Minibinder design against a bacterial single-stranded DNA-binding protein

The target was a bacterial single-stranded DNA-binding protein.

Target sequence: MMGVNKVILIGNLGRDPEMRYTPDRVAVCNFSLATGERRKDPSGNWVDHTEWHRIVTFNKTAEFCNSYLKKGRQVYVEGKIRTNKWQDKEGRDRYTTEIVANTIQFVGTKETANAATDAPVQTQAAAGNEVLESLQSADSLEEPSPVETSFDEDDIPF

Starting binder sequence: SRLTLVAVRTLYLDANPLRAVAQLRRAIAANPRFRVIGSMVERDGDEYEVSAFWENLRTGRVSRATGRIPVSASGVRDVRFRIYRVEQ

Co-folded model of the target and the binder:
């Protein structure tokens, strides 16, 4: 029988993701994710415990993570556990357990609210939004014209 | 990444942005040709920006939908999504 291999995590990135490519040009993005809990020790004291999860993503998910995640970001992760067997330089078997994430969600605040005055390094400014609003005229009355938007209706699920 | 606007679509979604993004993800995944690869909820002043990214499994192309919901909104409402092709 097939089983269920599902992992759901909400936690914070320990550092910026690292992205690399395999020799076969597969994008791979790795990051660590911290989840916390409080536990009672044998002496009855409450202590904080942080579990660090090794998250790996591939292909388009890797590109998403590299572009949008950064140290400290809180993220929701869905994926599966995968354990890789490898041998160290002495030939001993070693095992690495990772979570292969297929979907990432995060919640955040746009930096424009914080950097209104002095140093918006990345302008996620409303000006870009205003330029994009020029297409709003097709939004409410009817579906877009098939002739003008048919370049790839195959890519649009709704 | 470069974003090219390719469509505008309206969905009828919960004003709660976490529920809205879950509905958006379900709308995308209803067709098995597509796989959701990520989503975001970001507060931008008095609006939430709700986004999802998906891959067309037949073409490998990645698209993004982005919509906005007022922080003050409640109930179910039309949410206009701008749909972009995502290019490297």
């Amino acid at each position: 029988m097939m089983g269920v291999n599902k992992v759901i995590l909400i936690g914070n990135l320990g550092r910026d993701p690292e992205m690399r490519y395999t020799p076969d040009r597969v994008a791979v993005c790795n990051f660590s994710l911290a989840t916390g809990e409080r536990r009672k020790d044998p002496s009855g004291n409450w202590v904080d415990h942080t579990e660090w999860h090794r998250i790996v993503t591939f292909n388009k998910t890797a590109e998403f993570c590299n572009s949008y995640l950064k140290k400290g970001r809180q993220v929701y992760v869905e994926g599966k556990i995968r354990t890789n067997k490898w041998q160290d330089k002495e030939g001993r078997d070693r095992y690495t357990t990772e979570i292969v994430a297929n979907t990432i969600q995060f919640v955040g605040t746009k930096e424009t609210a914080n950097a209104a005055t002095d140093a918006p390094v990345q302008t996620q400014a409303a000006a870009g939004n205003e330029v994009l609003e020029s297409l709003q005229s097709a939004d409410s009355l009817e579906e877009p014209s098939p002739v003008e938007t048919s370049f790839d209706e195959d890519d649009i699920p709704f | 990444s470069r974003l090219t606007l390719v469509a505008v679509r309206t969905l009828y979604l919960d004003a709660n942005p976490l529920r809205a993004v879950a509905q958006l993800r379900r709308a995308i995944a209803a067709n098995p040709r597509f796989r959701v690869i990520g989503s975001m909820v970001e507060r931008d002043g008095d609006e939430y920006e709700v986004s999802a990214f998906w891959e067309n499994l037949r073409t490998g192309r990645v698209s993004r939908a982005t919509g906005r919901i007022p922080v003050s909104a409640s109930g179910v409402r039309d949410v206009r999504f701008r749909i972009y092709r995502v290019e490297q």

All structures and mutation effects described here were predicted by computation, and none was measured experimentally.

The first variant, I37V, E42G and E49K, was computed to be strongly unfavorable. In the starting binder, Ile37 rested on target Lys60, Glu42 lay against target Phe106, Gly108 and Lys110, and Glu49 formed a salt bridge with that lysine. The variant had no reliable bound model. Replacing an attractive charge with a repulsive one, and putting a flexible glycine in a strand, could each have contributed.

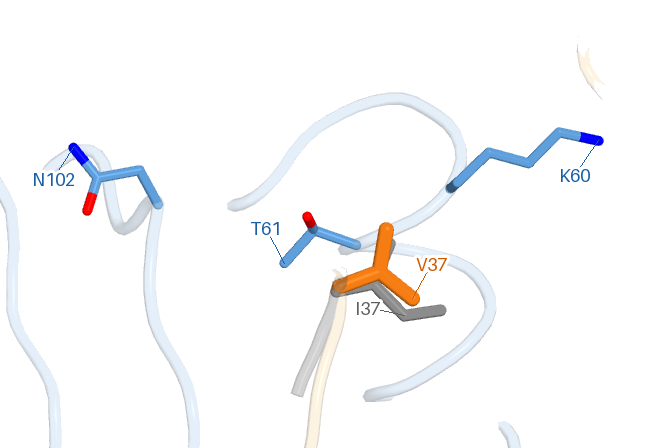
I37V near target Lys60, Thr61 and Asn102, with the old side chain in gray, the new one in orange and target residues in blue. Throughout, dashed lines are the polar contacts of just the one model drawn; the description keeps to bonds found in a majority of the models.

Pairing I37V with V41I was computed to be favorable, and this variant became the parent sequence. Val37 still reached target Lys60. Ile41 kept the backbone hydrogen bonds that paired the binder's second strand with target Phe106 and Gly108, and added packing on target Val107 as the pose shifted. Isoleucine suits a strand and offers one more carbon than valine, which may explain the gain.

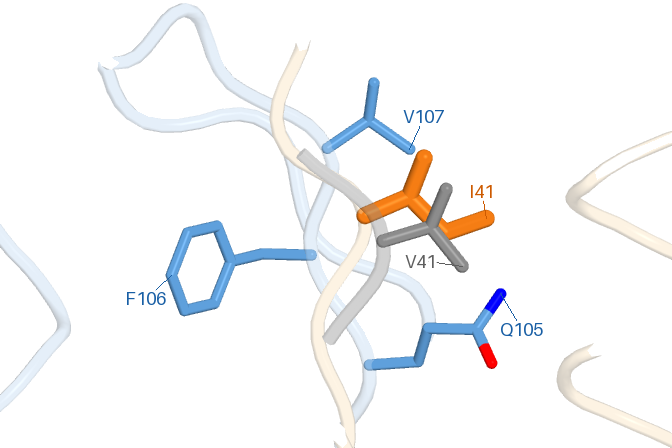
V41I beside target Gln105, Phe106 and Val107.

The combination E49Q, R64E and R82Q was computed to be unfavorable. Neutral Gln49 only grazed target Lys110, where glutamate had formed a salt bridge. Binder position 64 lost a faint contact with target Tyr68, and position 82 lost its packing on target Glu133. The binder moved, also breaking the salt bridge from its Arg61 to target Asp152. Weaker charge pairing was a plausible cause.

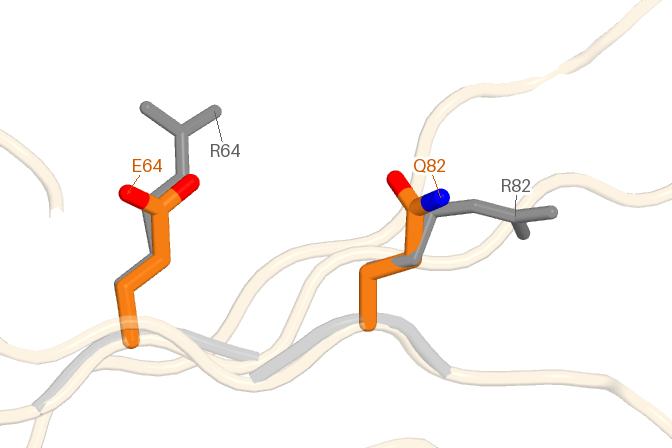
R82Q and R64E, with the old binder laid onto the new pose and no target residue close enough to draw.

L11V with E55P was also computed to be unfavorable. Val11 still packed on Phe158, the target's last residue, and Pro55 on target Lys60, but the pose changed and binder Arg9 lost its salt bridge to target Glu153. Proline lacks a backbone hydrogen-bond donor and may have strained the binder's third strand.

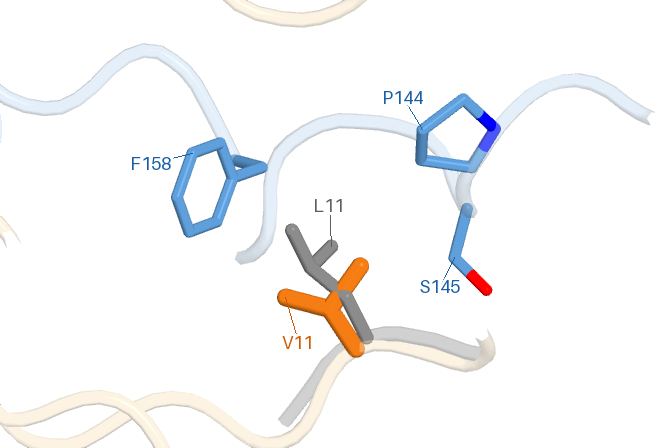
L11V with target Pro144, Ser145 and Phe158, the old binder laid onto the new pose.

A strongly unfavorable effect was computed for M40V, R43Y and E49P. In the parent sequence, Met40 covered target Phe64, Tyr68 and Phe106, the backbone of Arg43 bonded to target Gly108 and Lys110, and Glu49 paired with the lysine's charge. No dependable pose emerged for the variant. Valine may have been too short for the aromatic patch, while proline removed the charge and probably disturbed its strand.

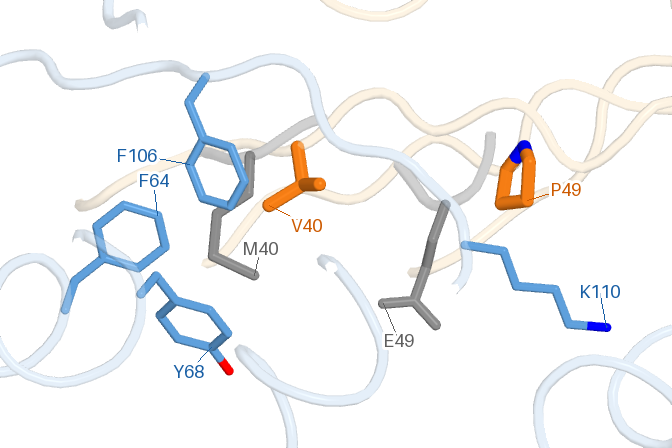
M40V and E49P with target Phe64, Tyr68, Phe106 and Lys110.

A7V together with R43F was computed to be neutral, leaving the parent sequence in place. Ala7 had only brushed target Ile156, whereas valine packed on it and on Phe151. Phe43 kept both backbone bonds, suggesting that this position worked mainly through its main chain. In the shifted pose, binder Met40 left target Phe64 and binder Glu42 left target Gly108, perhaps offsetting the new packing.

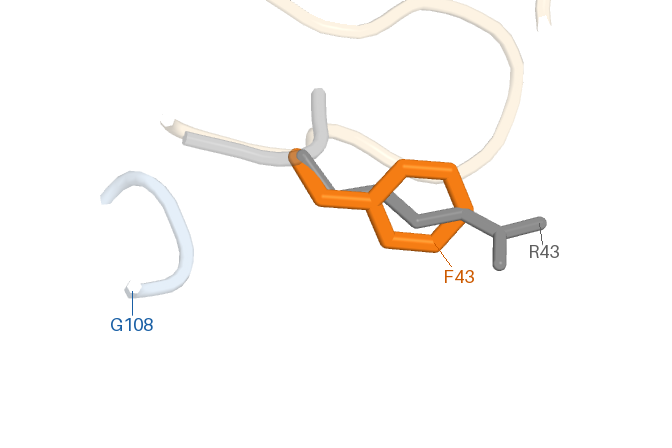
R43F near target Gly108, with the old binder laid onto the new pose.

The variant carrying I28F, W54Y and R64I was computed to be unfavorable. Phe28 kept contact with target Pro157 and Phe158, and Tyr54, like tryptophan, bonded to the backbone of target Asp155 and packed on Pro157. Ile64 exchanged a marginal contact with target Tyr68 for marginal ones with Val131 and Leu135. The binder shifted, gaining some contacts but losing others, including its Arg9 salt bridge to target Glu153. These changes pointed to no single cause.

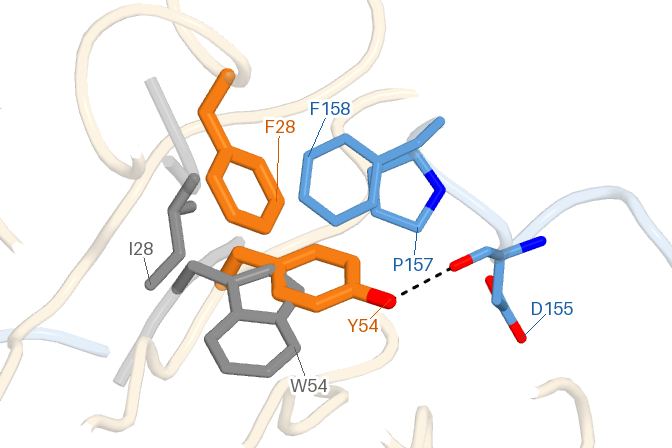
W54Y and I28F around target Asp155, Pro157 and Phe158.

F34L, S39Y and R68Y together were computed to be unfavorable. Phe34 had spanned target Asp154 through Pro157, but leucine reached only Asp155 and Pro157. Tyr39 preserved the backbone pairing with target Ile104 and Phe106, while trading serine's hydrogen bond to Gln105 for packing on Thr103 and Gln105. Binder Tyr68 removed a positive charge near target Lys110. As the pose moved, binder Ile28 lost target Pro157 and Phe158, so a looser hold on the target's tail may have outweighed that relief.

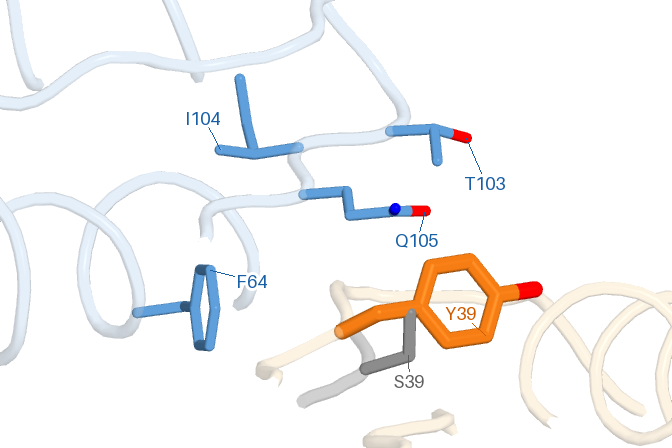
S39Y with target Phe64, Thr103, Ile104 and Gln105.

Introducing L5F, A27I and I83V was computed to be favorable, and all three were carried forward. Ala27 had scarcely reached target Pro157, whereas Ile27 packed on Phe158. Val83 kept target Phe158 and added Ile156, and binder Trp54 also gained Phe158 in the adjusted pose, although binder Phe34 lost Ile156. Position 5 had no stable target contact before or after. Fuller hydrophobic enclosure of the terminal phenylalanine was the likeliest explanation.

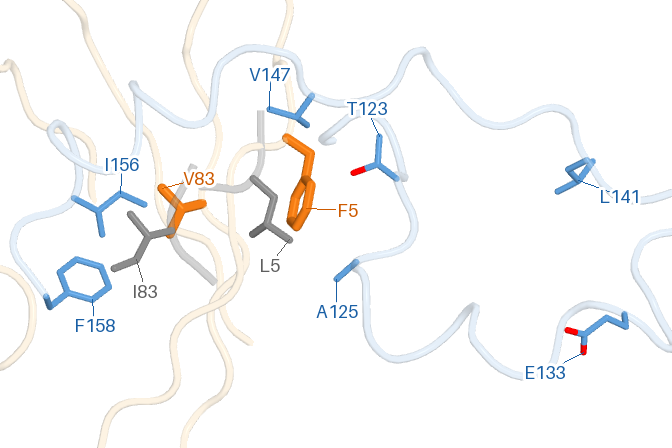
I83V and L5F, with target residues including Ala125, Glu133, Ile156 and Phe158.

E49F, F53Y and R85K were computed to be strongly unfavorable as a set. Tyr53 retained packing on target Phe64 and Tyr68 and added a hydrogen bond to the latter, and Lys85 preserved the salt bridge to target Asp152. Phe49, however, gave up the salt bridge to target Lys110 and found no replacement. That loss was the clearest suspect, though a cost from the added hydroxyl could not be excluded.

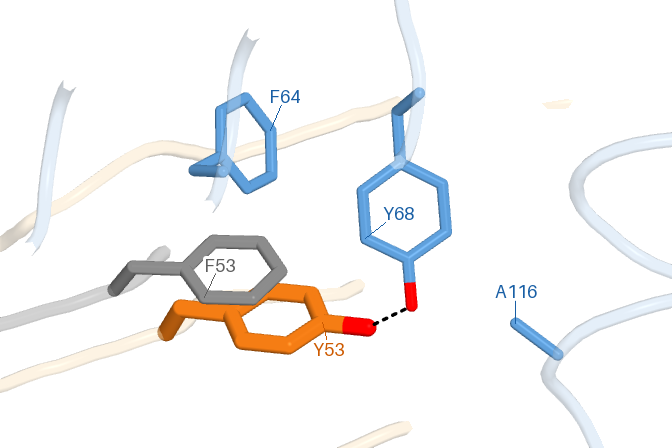
F53Y beside target Phe64, Tyr68 and Ala116.

No appreciable change was computed for V6I, Y12R and D78P, and they were not kept. Ile6 lay against target Asp152 as valine had, while binder positions 12 and 78 made no lasting target contact in either form. The pose shifted, but these residues offered the target little that was new.

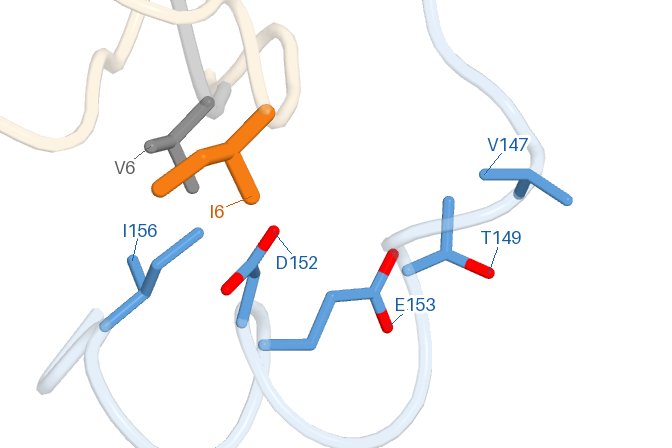
V6I among target Val147, Thr149, Asp152, Glu153 and Ile156.

I28A with G38S was computed to be strongly unfavorable. Ile28 had packed on target Pro157 and Phe158, and Gly38 had lightly touched target Phe64 and Ile104. The variant could not be placed with confidence. Alanine probably left a gap in the pocket for the target's tail, and serine would have brought a polar group to a nonpolar surface.

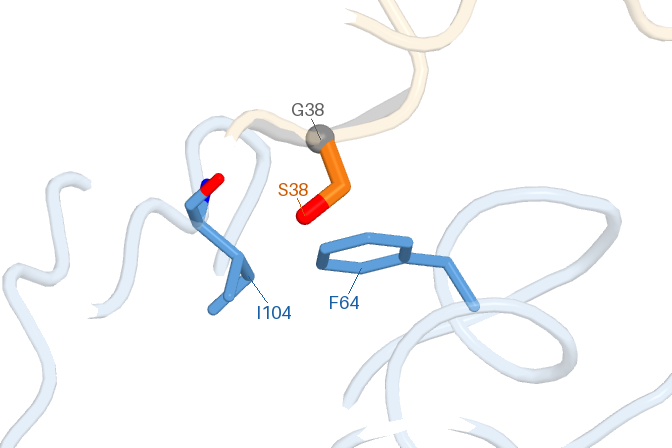
G38S near target Phe64 and Ile104, with the variant laid onto the earlier design's pose.

The mutations S1L, G38F and R68W were computed to be unfavorable. Leu1 replaced a slight contact with target Ser67 by packing on Phe64 and Tyr68. Phe38 reached target Phe64, Cys65, Tyr68, Ile104 and Phe106, far more than glycine had, and Trp68 removed the like charge near target Lys110 without making a steady contact. Meanwhile, binder Glu42 lost target Gly108 and binder Glu55 lost target Lys60. The added packing did not explain the outcome, unless the bulky ring crowded the site.

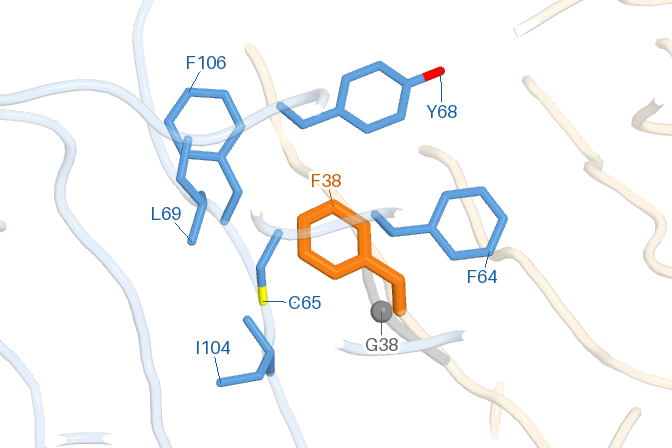
G38F among target Phe64, Cys65, Tyr68, Leu69, Ile104 and Phe106.

Y12R, N31D and S63M were computed to make essentially no difference and were set aside. Position 12 again stayed clear of the target. Asp31 and Met63 turned glancing contacts into packing on target Pro157 and Asp155, respectively. With the accompanying shift, binder Ile28 lost target Phe158 and binder Gln88 lost its hydrogen bond to target Glu63, so gains and losses may have balanced.

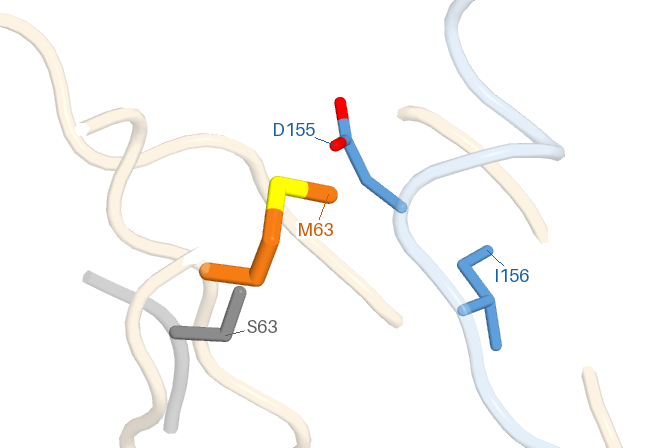
S63M next to target Asp155 and Ile156.

The effect of V6I, L18F and R35S was likewise computed to be neutral, so the parent sequence stood. Ile6 touched target Ile156 as well as Asp152, and position 35 had no persistent contact as either residue. Leu18 had just skimmed target Gln105, whereas Phe18 packed on Val107. Binder Ile41 switched from Val107 to Gln105, suggesting that the ring took over an existing contact.

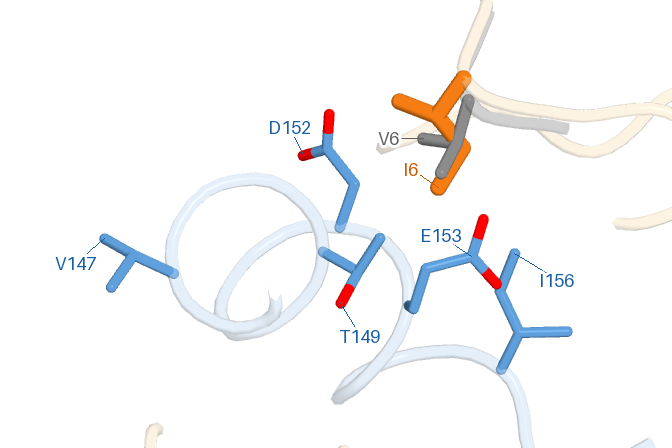
V6I with target Val147, Thr149, Asp152, Glu153 and Ile156.

Combining L18F with G38L and Q88I was computed to be favorable, giving a new parent sequence. Phe18 again took over target Val107 from binder Ile41. Leu38 packed on target Phe64 and Phe106, where glycine had offered almost nothing. Ile88 exchanged a hydrogen bond to target Glu63 for packing on Glu63, Phe64 and Ser67. Elsewhere, binder Ser1 and Arg25 gained hydrogen bonds to target Tyr68 and Thr103, while binder Met40 lost Tyr68. Since L18F had appeared in a neutral variant, the aliphatic side chains around target Phe64 probably mattered more, although neither was tested alone.

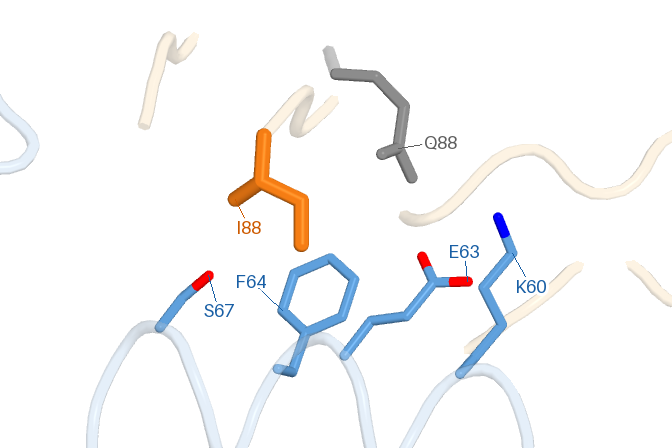
Q88I against target Lys60, Glu63, Phe64 and Ser67.

V8P with A29R was computed to have no net effect and was not retained. Position 8 remained off the interface. Unlike alanine, Arg29 reached the target, bonding to Thr103 and the backbone of Asn102, while binder Arg25 moved its hydrogen bond from Thr103 to Gln105. Binder Arg33 and Arg58 gained salt bridges to target Asp154. The extra polar contacts may have done little more than replace interactions with water.

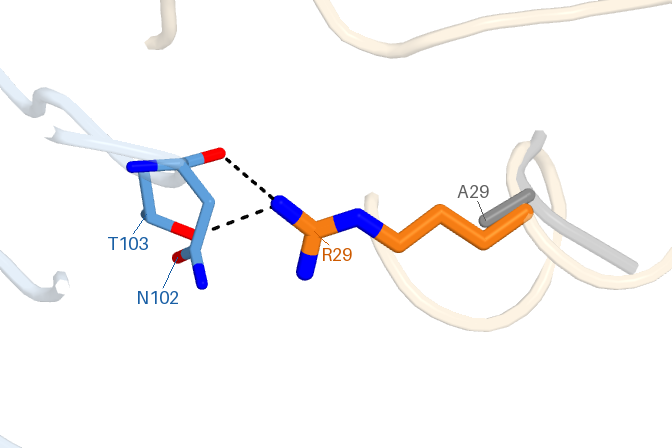
A29R near target Asn102 and Thr103.

V37Y and R85N were computed to be strongly unfavorable. Val37 had packed on target Lys60, Thr61 and Phe64, with a backbone hydrogen bond to Thr61, and tyrosine lost both interactions with that threonine. Asn85 only grazed target Asp152 and Asp155, where arginine had formed a salt bridge to Asp152. The pose shifted, and binder Arg25 left target Thr103. Excess bulk against the target's helix and the missing positive charge were both plausible causes.

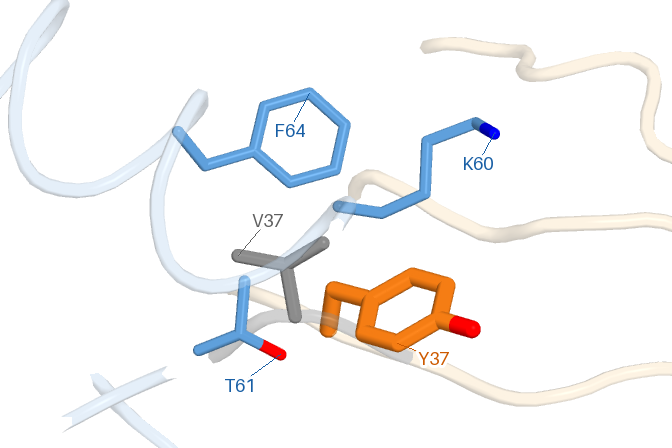
V37Y beside target Lys60, Thr61 and Phe64.

The best design carried L5F, L18F, A27I, I37V, G38L, V41I, I83V and Q88I. It was computed to be far more favorable than the start, with a confidently predicted interface.

Final binder sequence: SRLTFVAVRTLYLDANPFRAVAQLRRIIAANPRFRVVLSMIERDGDEYEVSAFWENLRTGRVSRATGRIPVSASGVRDVRFRVYRVEI

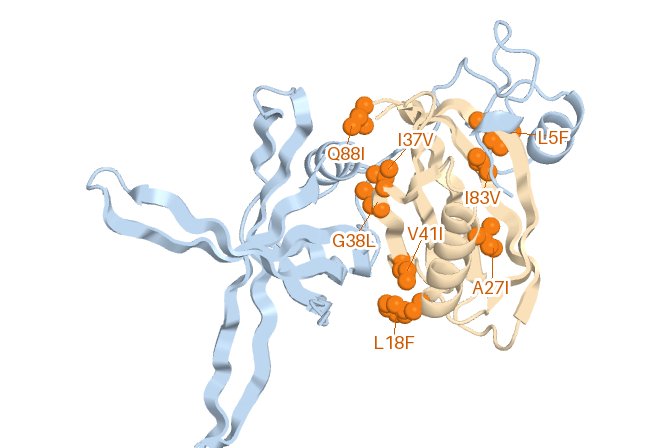
The final complex, with the target in pale blue, the binder in pale orange and side chains that differ from the start as orange spheres.

For this target, the predictions favored a binder strand whose residues 39, 41 and 43 paired through the backbone with target Ile104, Phe106, Gly108 and Lys110. Beside it, target Phe64 and Phe106 were best covered by medium-sized nonpolar side chains at binder Val37, Leu38, Met40 and Ile88, supported by Phe53. The target's tail, Ile156 to Phe158, was best held in a hydrophobic pocket of binder Leu11, Leu24, Ile27, Ile28, Phe34, Trp54 and Val83. Around these sites, the models favored complementary charges: binder Glu49 for target Lys110, and binder Arg9, Arg61 and Arg85 for target Glu153, Asp155 and Asp152.

The predictions argued against replacing binder Glu49, which was unfavorable in every variant that did so, and against shrinking Ile28 or Phe34, placing aromatic rings at 37 or 38, or adding proline at 49 or 55. Because mutations were always tested in groups, these preferences remain inferences about predicted binding.